# Shaping a minibinder for a sensor histidine kinase

The target was a sensor histidine kinase from Actinomycetes, possibly a single domain of it: MPLPTRLAMGEVGGRLPATVERTAYFVVAEALTNAVKHAAAQTLTVTLEHVPRRLVIGVTDDGVGGATQQAGAGLHGLADRVDALGGRFILHSPAGGGTQLRVELPCGS

The starting design was a 91-residue minibinder: MGIEIIVKGGISLNLLLLIALPALQAMFKAKNPNKNISEFEKDMKKVNDILAKGDPEKGVKELIKILKKYGLEELEEFAKEIEKEIKEEKR

At the site, the binder's N-terminal strand lay between two target strands, one around R6 to A8 and the other around L44 to L48, and formed backbone hydrogen bonds with both. A binder loop then passed target E11 to R15, and the binder's first helix ran along the target helix bearing E21, Y25 and V28.

All structures and binding outcomes here were computed, not measured. Each variant was built on the current lead, the best design up to that point, and compared with it.

## The binder's strand and first helix

E4→D shortened a binder glutamate that touched target R6 and T45, with a salt bridge to the first and a hydrogen bond to the second. On this prediction, the substitution would make binding no different, and it was not kept. Aspartate retained the backbone bonds to target L44 and V46 but lost the salt bridge and the T45 hydrogen bond, suggesting that the backbone mattered more here.

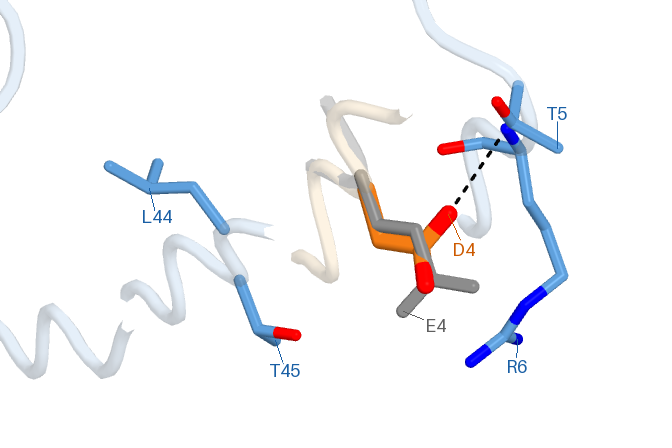
E4→D beside target R6, L44 and T45, with the old side chain in gray, the new one in orange and target residues in blue. Each close-up shows one of several predicted models, with close polar atoms joined by dashes; only those that persist from model to model count as bonds in the text.

A23→T enlarged a binder alanine that only grazed target L32. The predicted binding outlook was likely neutral, so the lead stayed. Threonine settled against L32, while binder I3 lost its own contact with that leucine and binder K31 and L75 left the target's N-terminus. The gain and losses may have cancelled.

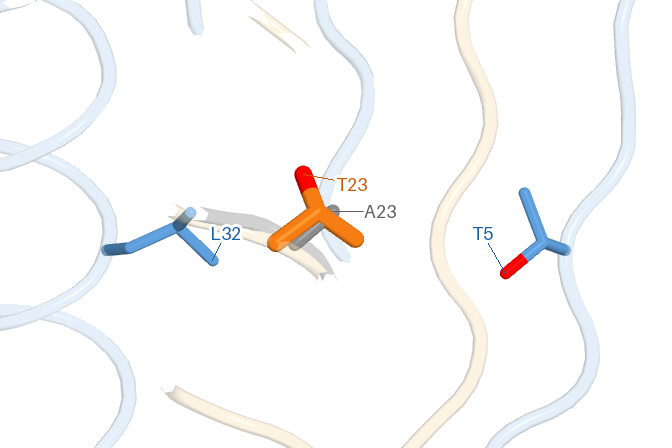
A23→T with target T5 and L32.

I19→V/K31→L changed two binder helix residues: I19 rested on target A24, V28 and L48, and K31 on target M1. Judged against the current lead, the pair was predicted to confer no change in binding and was set aside. Valine kept A24 and V28 but fell short of L48, and the new leucine just brushed target P2. Neither lost contact appeared essential.

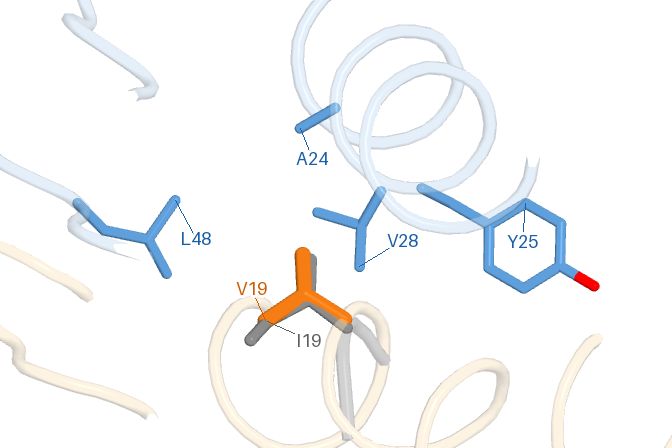
I19→V with target A24, Y25, V28 and L48.

P22→A replaced a proline within the binder's first helix, where it lay against target Y25, V28 and A29. On this prediction, P22→A would make binding stronger, and it became the current lead. Alanine touched the same residues, but its neighbours gained contacts: binder L21 leaned on target Y25, and binder Q25 hydrogen-bonded to that tyrosine. Proline cannot donate a helical backbone hydrogen bond, so removing it probably let the helix sit more comfortably while keeping a compact side chain.

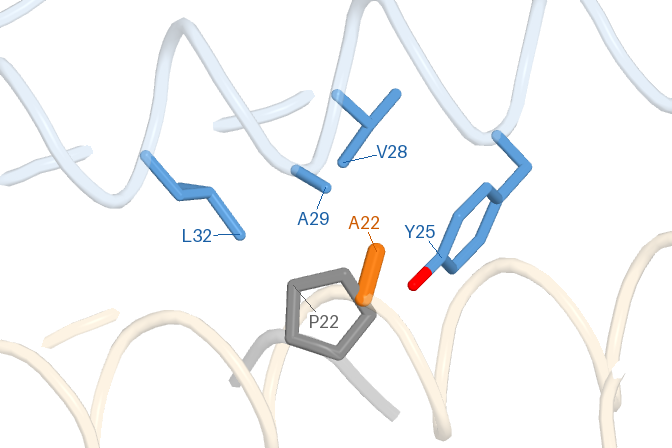
P22→A with target Y25, V28, A29 and L32.

## The two ends of the strand

G10→Q/A26→Y altered a binder loop glycine, backbone-bonded to target E11, and a helix alanine resting on target L32. The computed outlook for binding was likely negative, and the pair was dropped. Glutamine lay against target E11 and G13, while tyrosine spread across target L32, V36 and L44. Despite the added contact, the loop may have needed glycine's flexibility, or the ring may have crowded the helices. The two effects could not be separated.

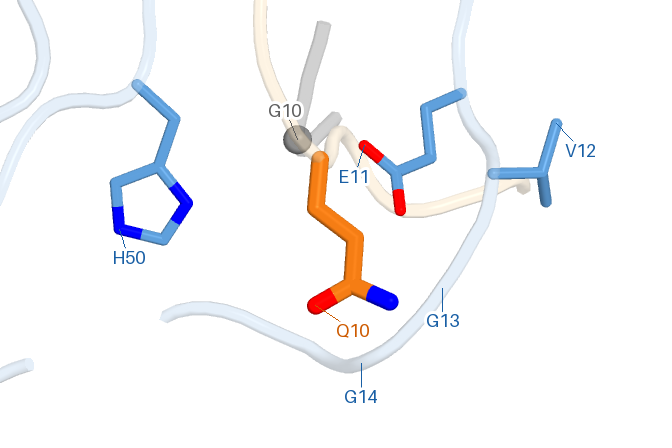
G10→Q with target E11, G13 and H50.

V7→A/K29→M changed a binder valine whose backbone bonded to target A8 and G10, and a lysine that hardly reached target T33. Against the current lead, the pair was predicted to improve binding, and both substitutions were carried forward.

Alanine kept the bond to A8, lost the one to G10 and touched target M9. Nearby backbone bonds shifted, with binder K8 now pairing with target H50 and binder I11 with target E11. Methionine made no lasting target contact. A smaller residue 7 may have let the strand settle, and removing the lysine may have eased repulsion from target K37, which was close to it in the starting model. Neither substitution was tested alone.

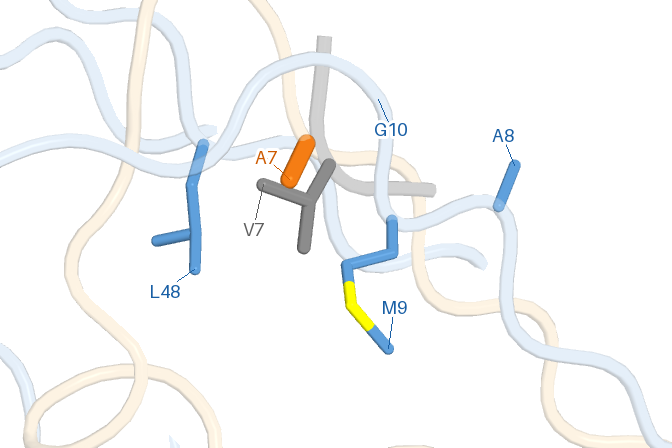
V7→A with target A8, M9, G10 and L48.

G2→H added a side chain to a binder glycine whose backbone bonded to target Q42 and L44. On this prediction, binding would be no different, so glycine stayed. Histidine preserved those bonds, leaned on target L3 and hydrogen-bonded to its backbone. Contacts with the target's terminal loop apparently added little.

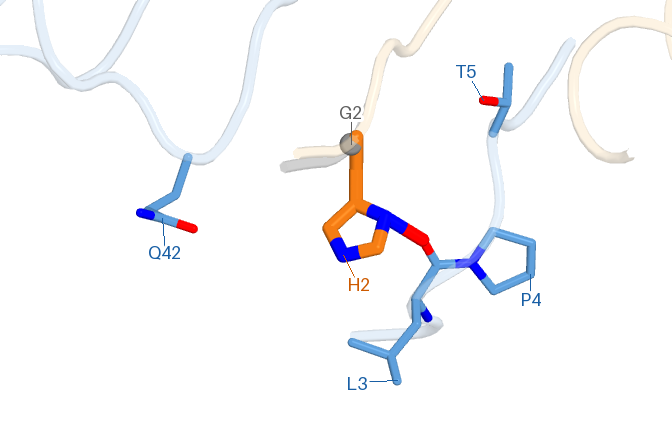
G2→H with target L3, P4, T5 and Q42.

G2→H/P56→Y combined that substitution with one at a proline in the binder's third helix that had no stable target contact. The modelled binding outlook was likely negative, and the lead was unchanged. Histidine kept the strand pairing and now bonded to the backbone of target P4, while tyrosine only skimmed target R15. Since G2→H alone was neutral, the cost probably came from P56→Y or the combination, perhaps because proline suited the start of its helix.

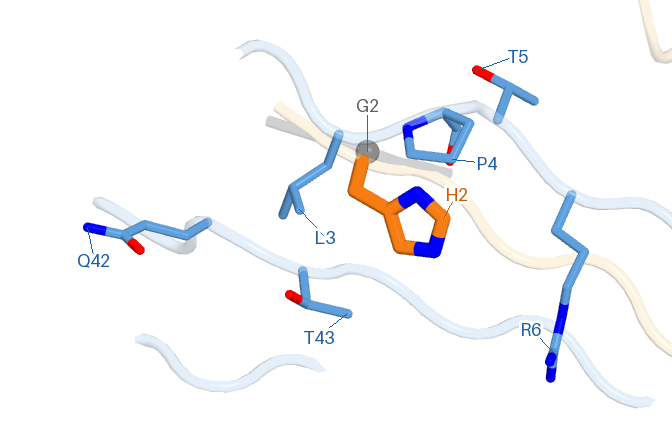
G2→H with target L3, P4, Q42 and nearby residues.

## The start of the first helix

N14→H replaced a binder asparagine that lay against target R15 and hydrogen-bonded to target E21. Compared with the current lead, it was predicted to diminish binding and was not kept. Histidine hydrogen-bonded to both residues, though binder E74 and F78 lost contacts with target T5 and R6. The local contacts did not explain the decline.

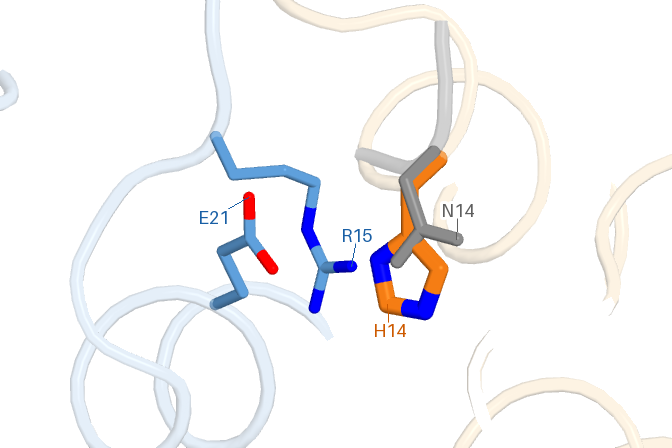
N14→H with target R15 and E21.

L16→P changed a binder leucine resting on target M9. On this prediction, it would make binding weaker, so leucine remained. Proline still touched M9, but binder S12 lost its contact with target G14, and the binder's strand lost side-chain contacts with target A8 and L44. As at position 22, proline probably suited this helix poorly.

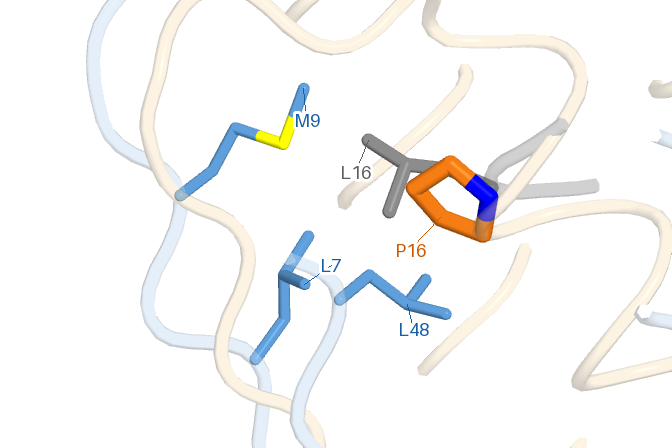
L16→P with target L7, M9 and L48.

L15→I rearranged the side chain of a binder leucine that sat against target E21. Its predicted binding outlook was likely negative, and it was discarded. Isoleucine kept E21 and also reached target L16, but the preceding binder loop lost hydrogen bonds from I11 to target E11 and from S12 to target E21. Isoleucine branches right next to the backbone, which may have fitted this helical position less well.

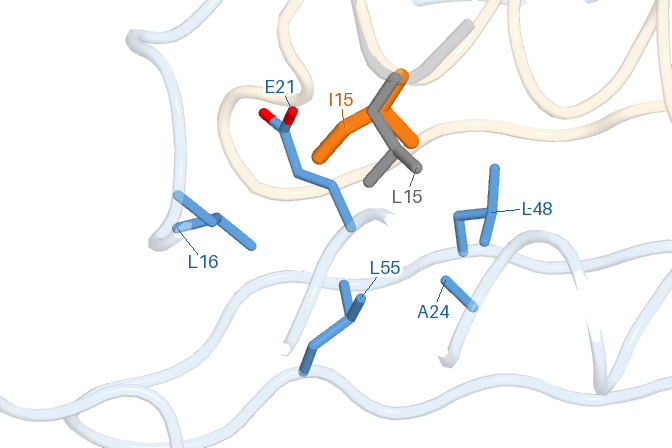
L15→I with target L16, E21, A24, L48 and L55.

## Along the helix face and its surroundings

A30→M lengthened a binder alanine that touched target V36. Judged against the current lead, it was expected to leave binding unchanged and was not adopted. Methionine met the same valine, while the hydrogen bond from binder Q25 moved from target Y25 to T33. There seemed to be room at this edge, but little to gain by filling it.

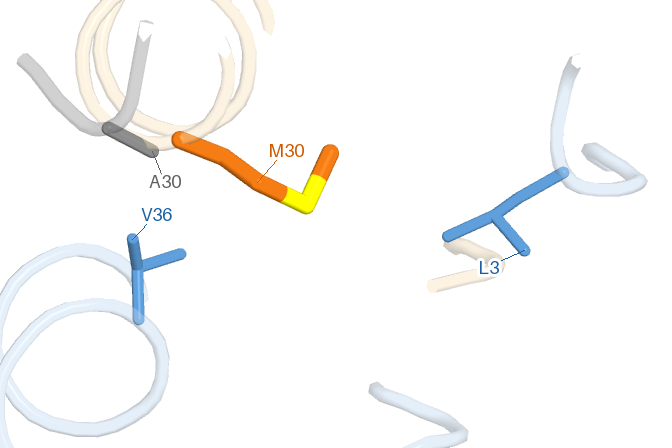
A30→M with target L3 and V36.

G2→H/A30→Y put rings in place of the binder glycine paired with target Q42 and L44 and the alanine on target V36. On this prediction, the pair would make binding no different, and the lead stood. Both new residues kept those contacts. The salt bridge from binder E4 to target R6 disappeared, again suggesting that it was dispensable.

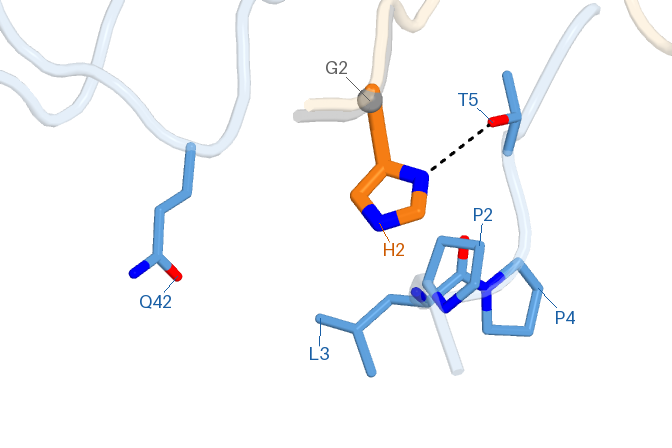
G2→H with target P2, L3, P4, T5 and Q42.

Q25→F/L51→W replaced the binder glutamine hydrogen-bonded to target Y25 and a leucine in the binder's second helix that grazed target R15. The computed binding outlook was strongly negative, and the pair was dropped. Phenylalanine only brushed target Y25, A29 and T33, tryptophan found no lasting target contact, and binder L21 came away from target Y25. Either the disrupted contacts around that tyrosine or tryptophan's bulk within the binder could have been responsible.

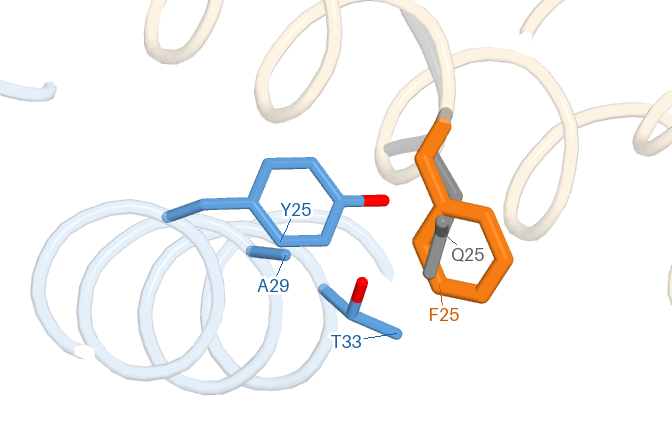
Q25→F with target Y25, A29 and T33.

L15→V shortened the binder leucine beside target E21. Relative to the current lead, it was predicted to diminish binding, so leucine stayed. Valine still touched E21, and no other contact changes explained the result. Valine and isoleucine both branch next to the backbone and favor helices less than leucine does, a plausible common cause.

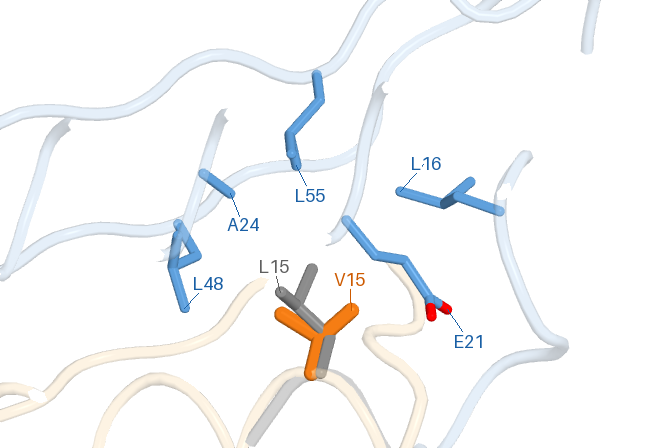
L15→V with target L16, E21, A24, L48 and L55.

A7→L/K8→Y enlarged two binder strand residues. A7 touched target M9 and backbone-bonded to target A8, while K8 touched target E49 and backbone-bonded to target L48 and H50. On this prediction, the pair would make binding weaker, and it was not kept. Leucine contacted target L7, M9 and L48, and tyrosine covered target T47 and E49, but the bonds from binder residue 8 to H50 and from binder I11 to target E11 were lost. Bulk may have disturbed the pairing, and tyrosine also removed a positive charge beside the acidic E49.

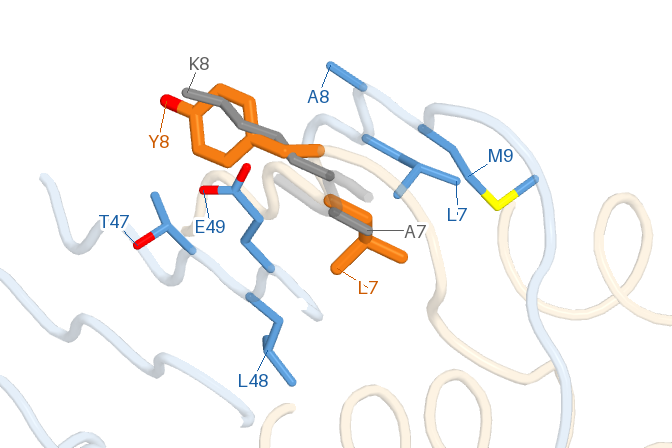
A7→L/K8→Y with target L7, A8, M9, T47, L48 and E49.

A26→R/E81→Q changed a binder alanine lying on target L32 and T33 and a glutamate in the binder's fourth helix that touched target L7. The predicted binding outlook was likely negative, and the lead was unchanged. Glutamine kept L7, while arginine contacted target L32 and V36, and binder A30 lost V36. A long, charged side chain may have suited this nonpolar patch poorly. Both enlargements of residue 26 fared worse, though each came with another substitution.

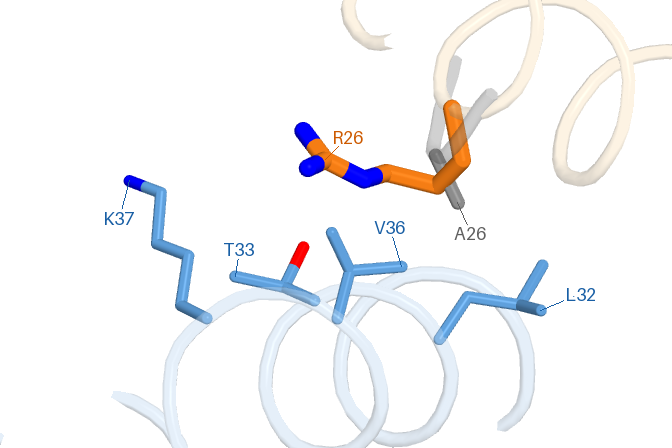
A26→R with target L32, T33, V36 and K37.

L51→I/A52→S altered neighbouring binder residues that each made only glancing contact with target R15. Against the current lead, the pair was predicted to confer diminished binding and was set aside. Isoleucine stayed marginal, and residue 52 gained a backbone hydrogen bond to R15, but binder N14 lost its bond to target E21. Both new residues favor helices less than the old ones, which may have unsettled this corner.

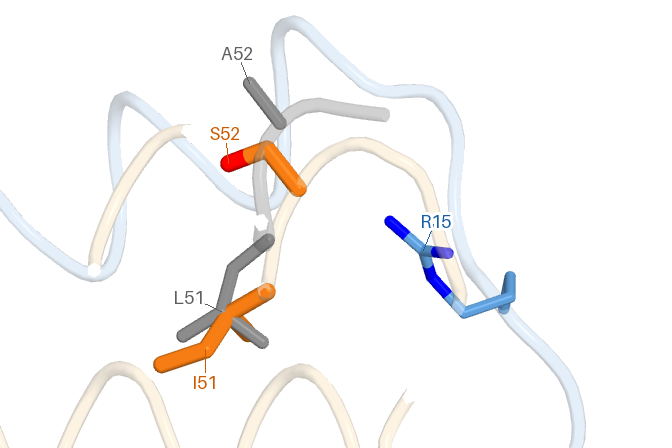
L51→I/A52→S with target R15.

## The whole interface

The best design carried V7→A/P22→A/K29→M. Its predicted binding was far better than that of the starting design, and its interface was modelled with confidence.

Its sequence was: MGIEIIAKGGISLNLLLLIALAALQAMFMAKNPNKNISEFEKDMKKVNDILAKGDPEKGVKELIKILKKYGLEELEEFAKEIEKEIKEEKR

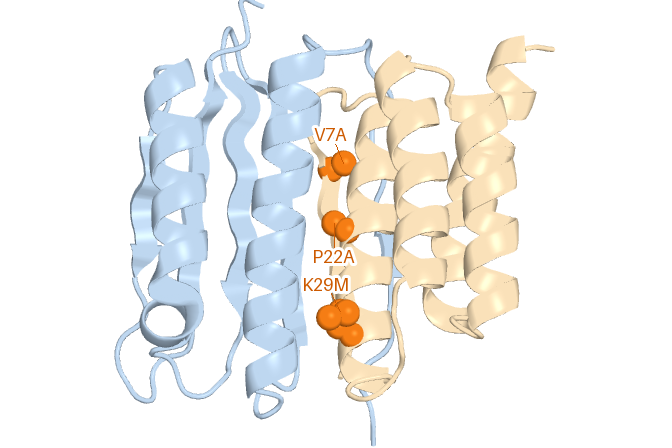
The final complex, with the target in pale blue, the binder in pale orange and side chains that differ from the start as orange spheres.

The predictions favored a binder whose residues 2 to 8 paired through the backbone with both target strands. Positions 2 and 4 tolerated other side chains. Alanine at 7 and lysine at 8 were preferred to a bulkier pair, and I3, I5 and I6 supplied nonpolar contacts. From the binder's fourth helix, F78 and I82 helped cover target L7.

Near target R15 and E21, the favored arrangement kept binder S12 and N14 as small polar partners, followed by leucines at 15 and 16. Farther along the helix, it placed nonpolar residues at binder 19 and 21, a compact alanine at 22 and a polar glutamine at 25, together covering target Y25, V28 and A29. Alanine remained the safest choice at 26, facing target L32, while position 30 accepted larger residues without predicted benefit. The uncharged methionine at 29 was supported only together with V7→A.

The predictions argued against proline at binder 16 or 22, isoleucine or valine at 15, and histidine at 14. Less certainly, because the substitutions came in pairs, they disfavored bulky residues at 7, 8, 25 and 26 and the replacement of binder G10, L51 or P56. Extra contacts often brought no predicted gain, and the improvements came with small side chains that probably let the strand and helix sit well against the target.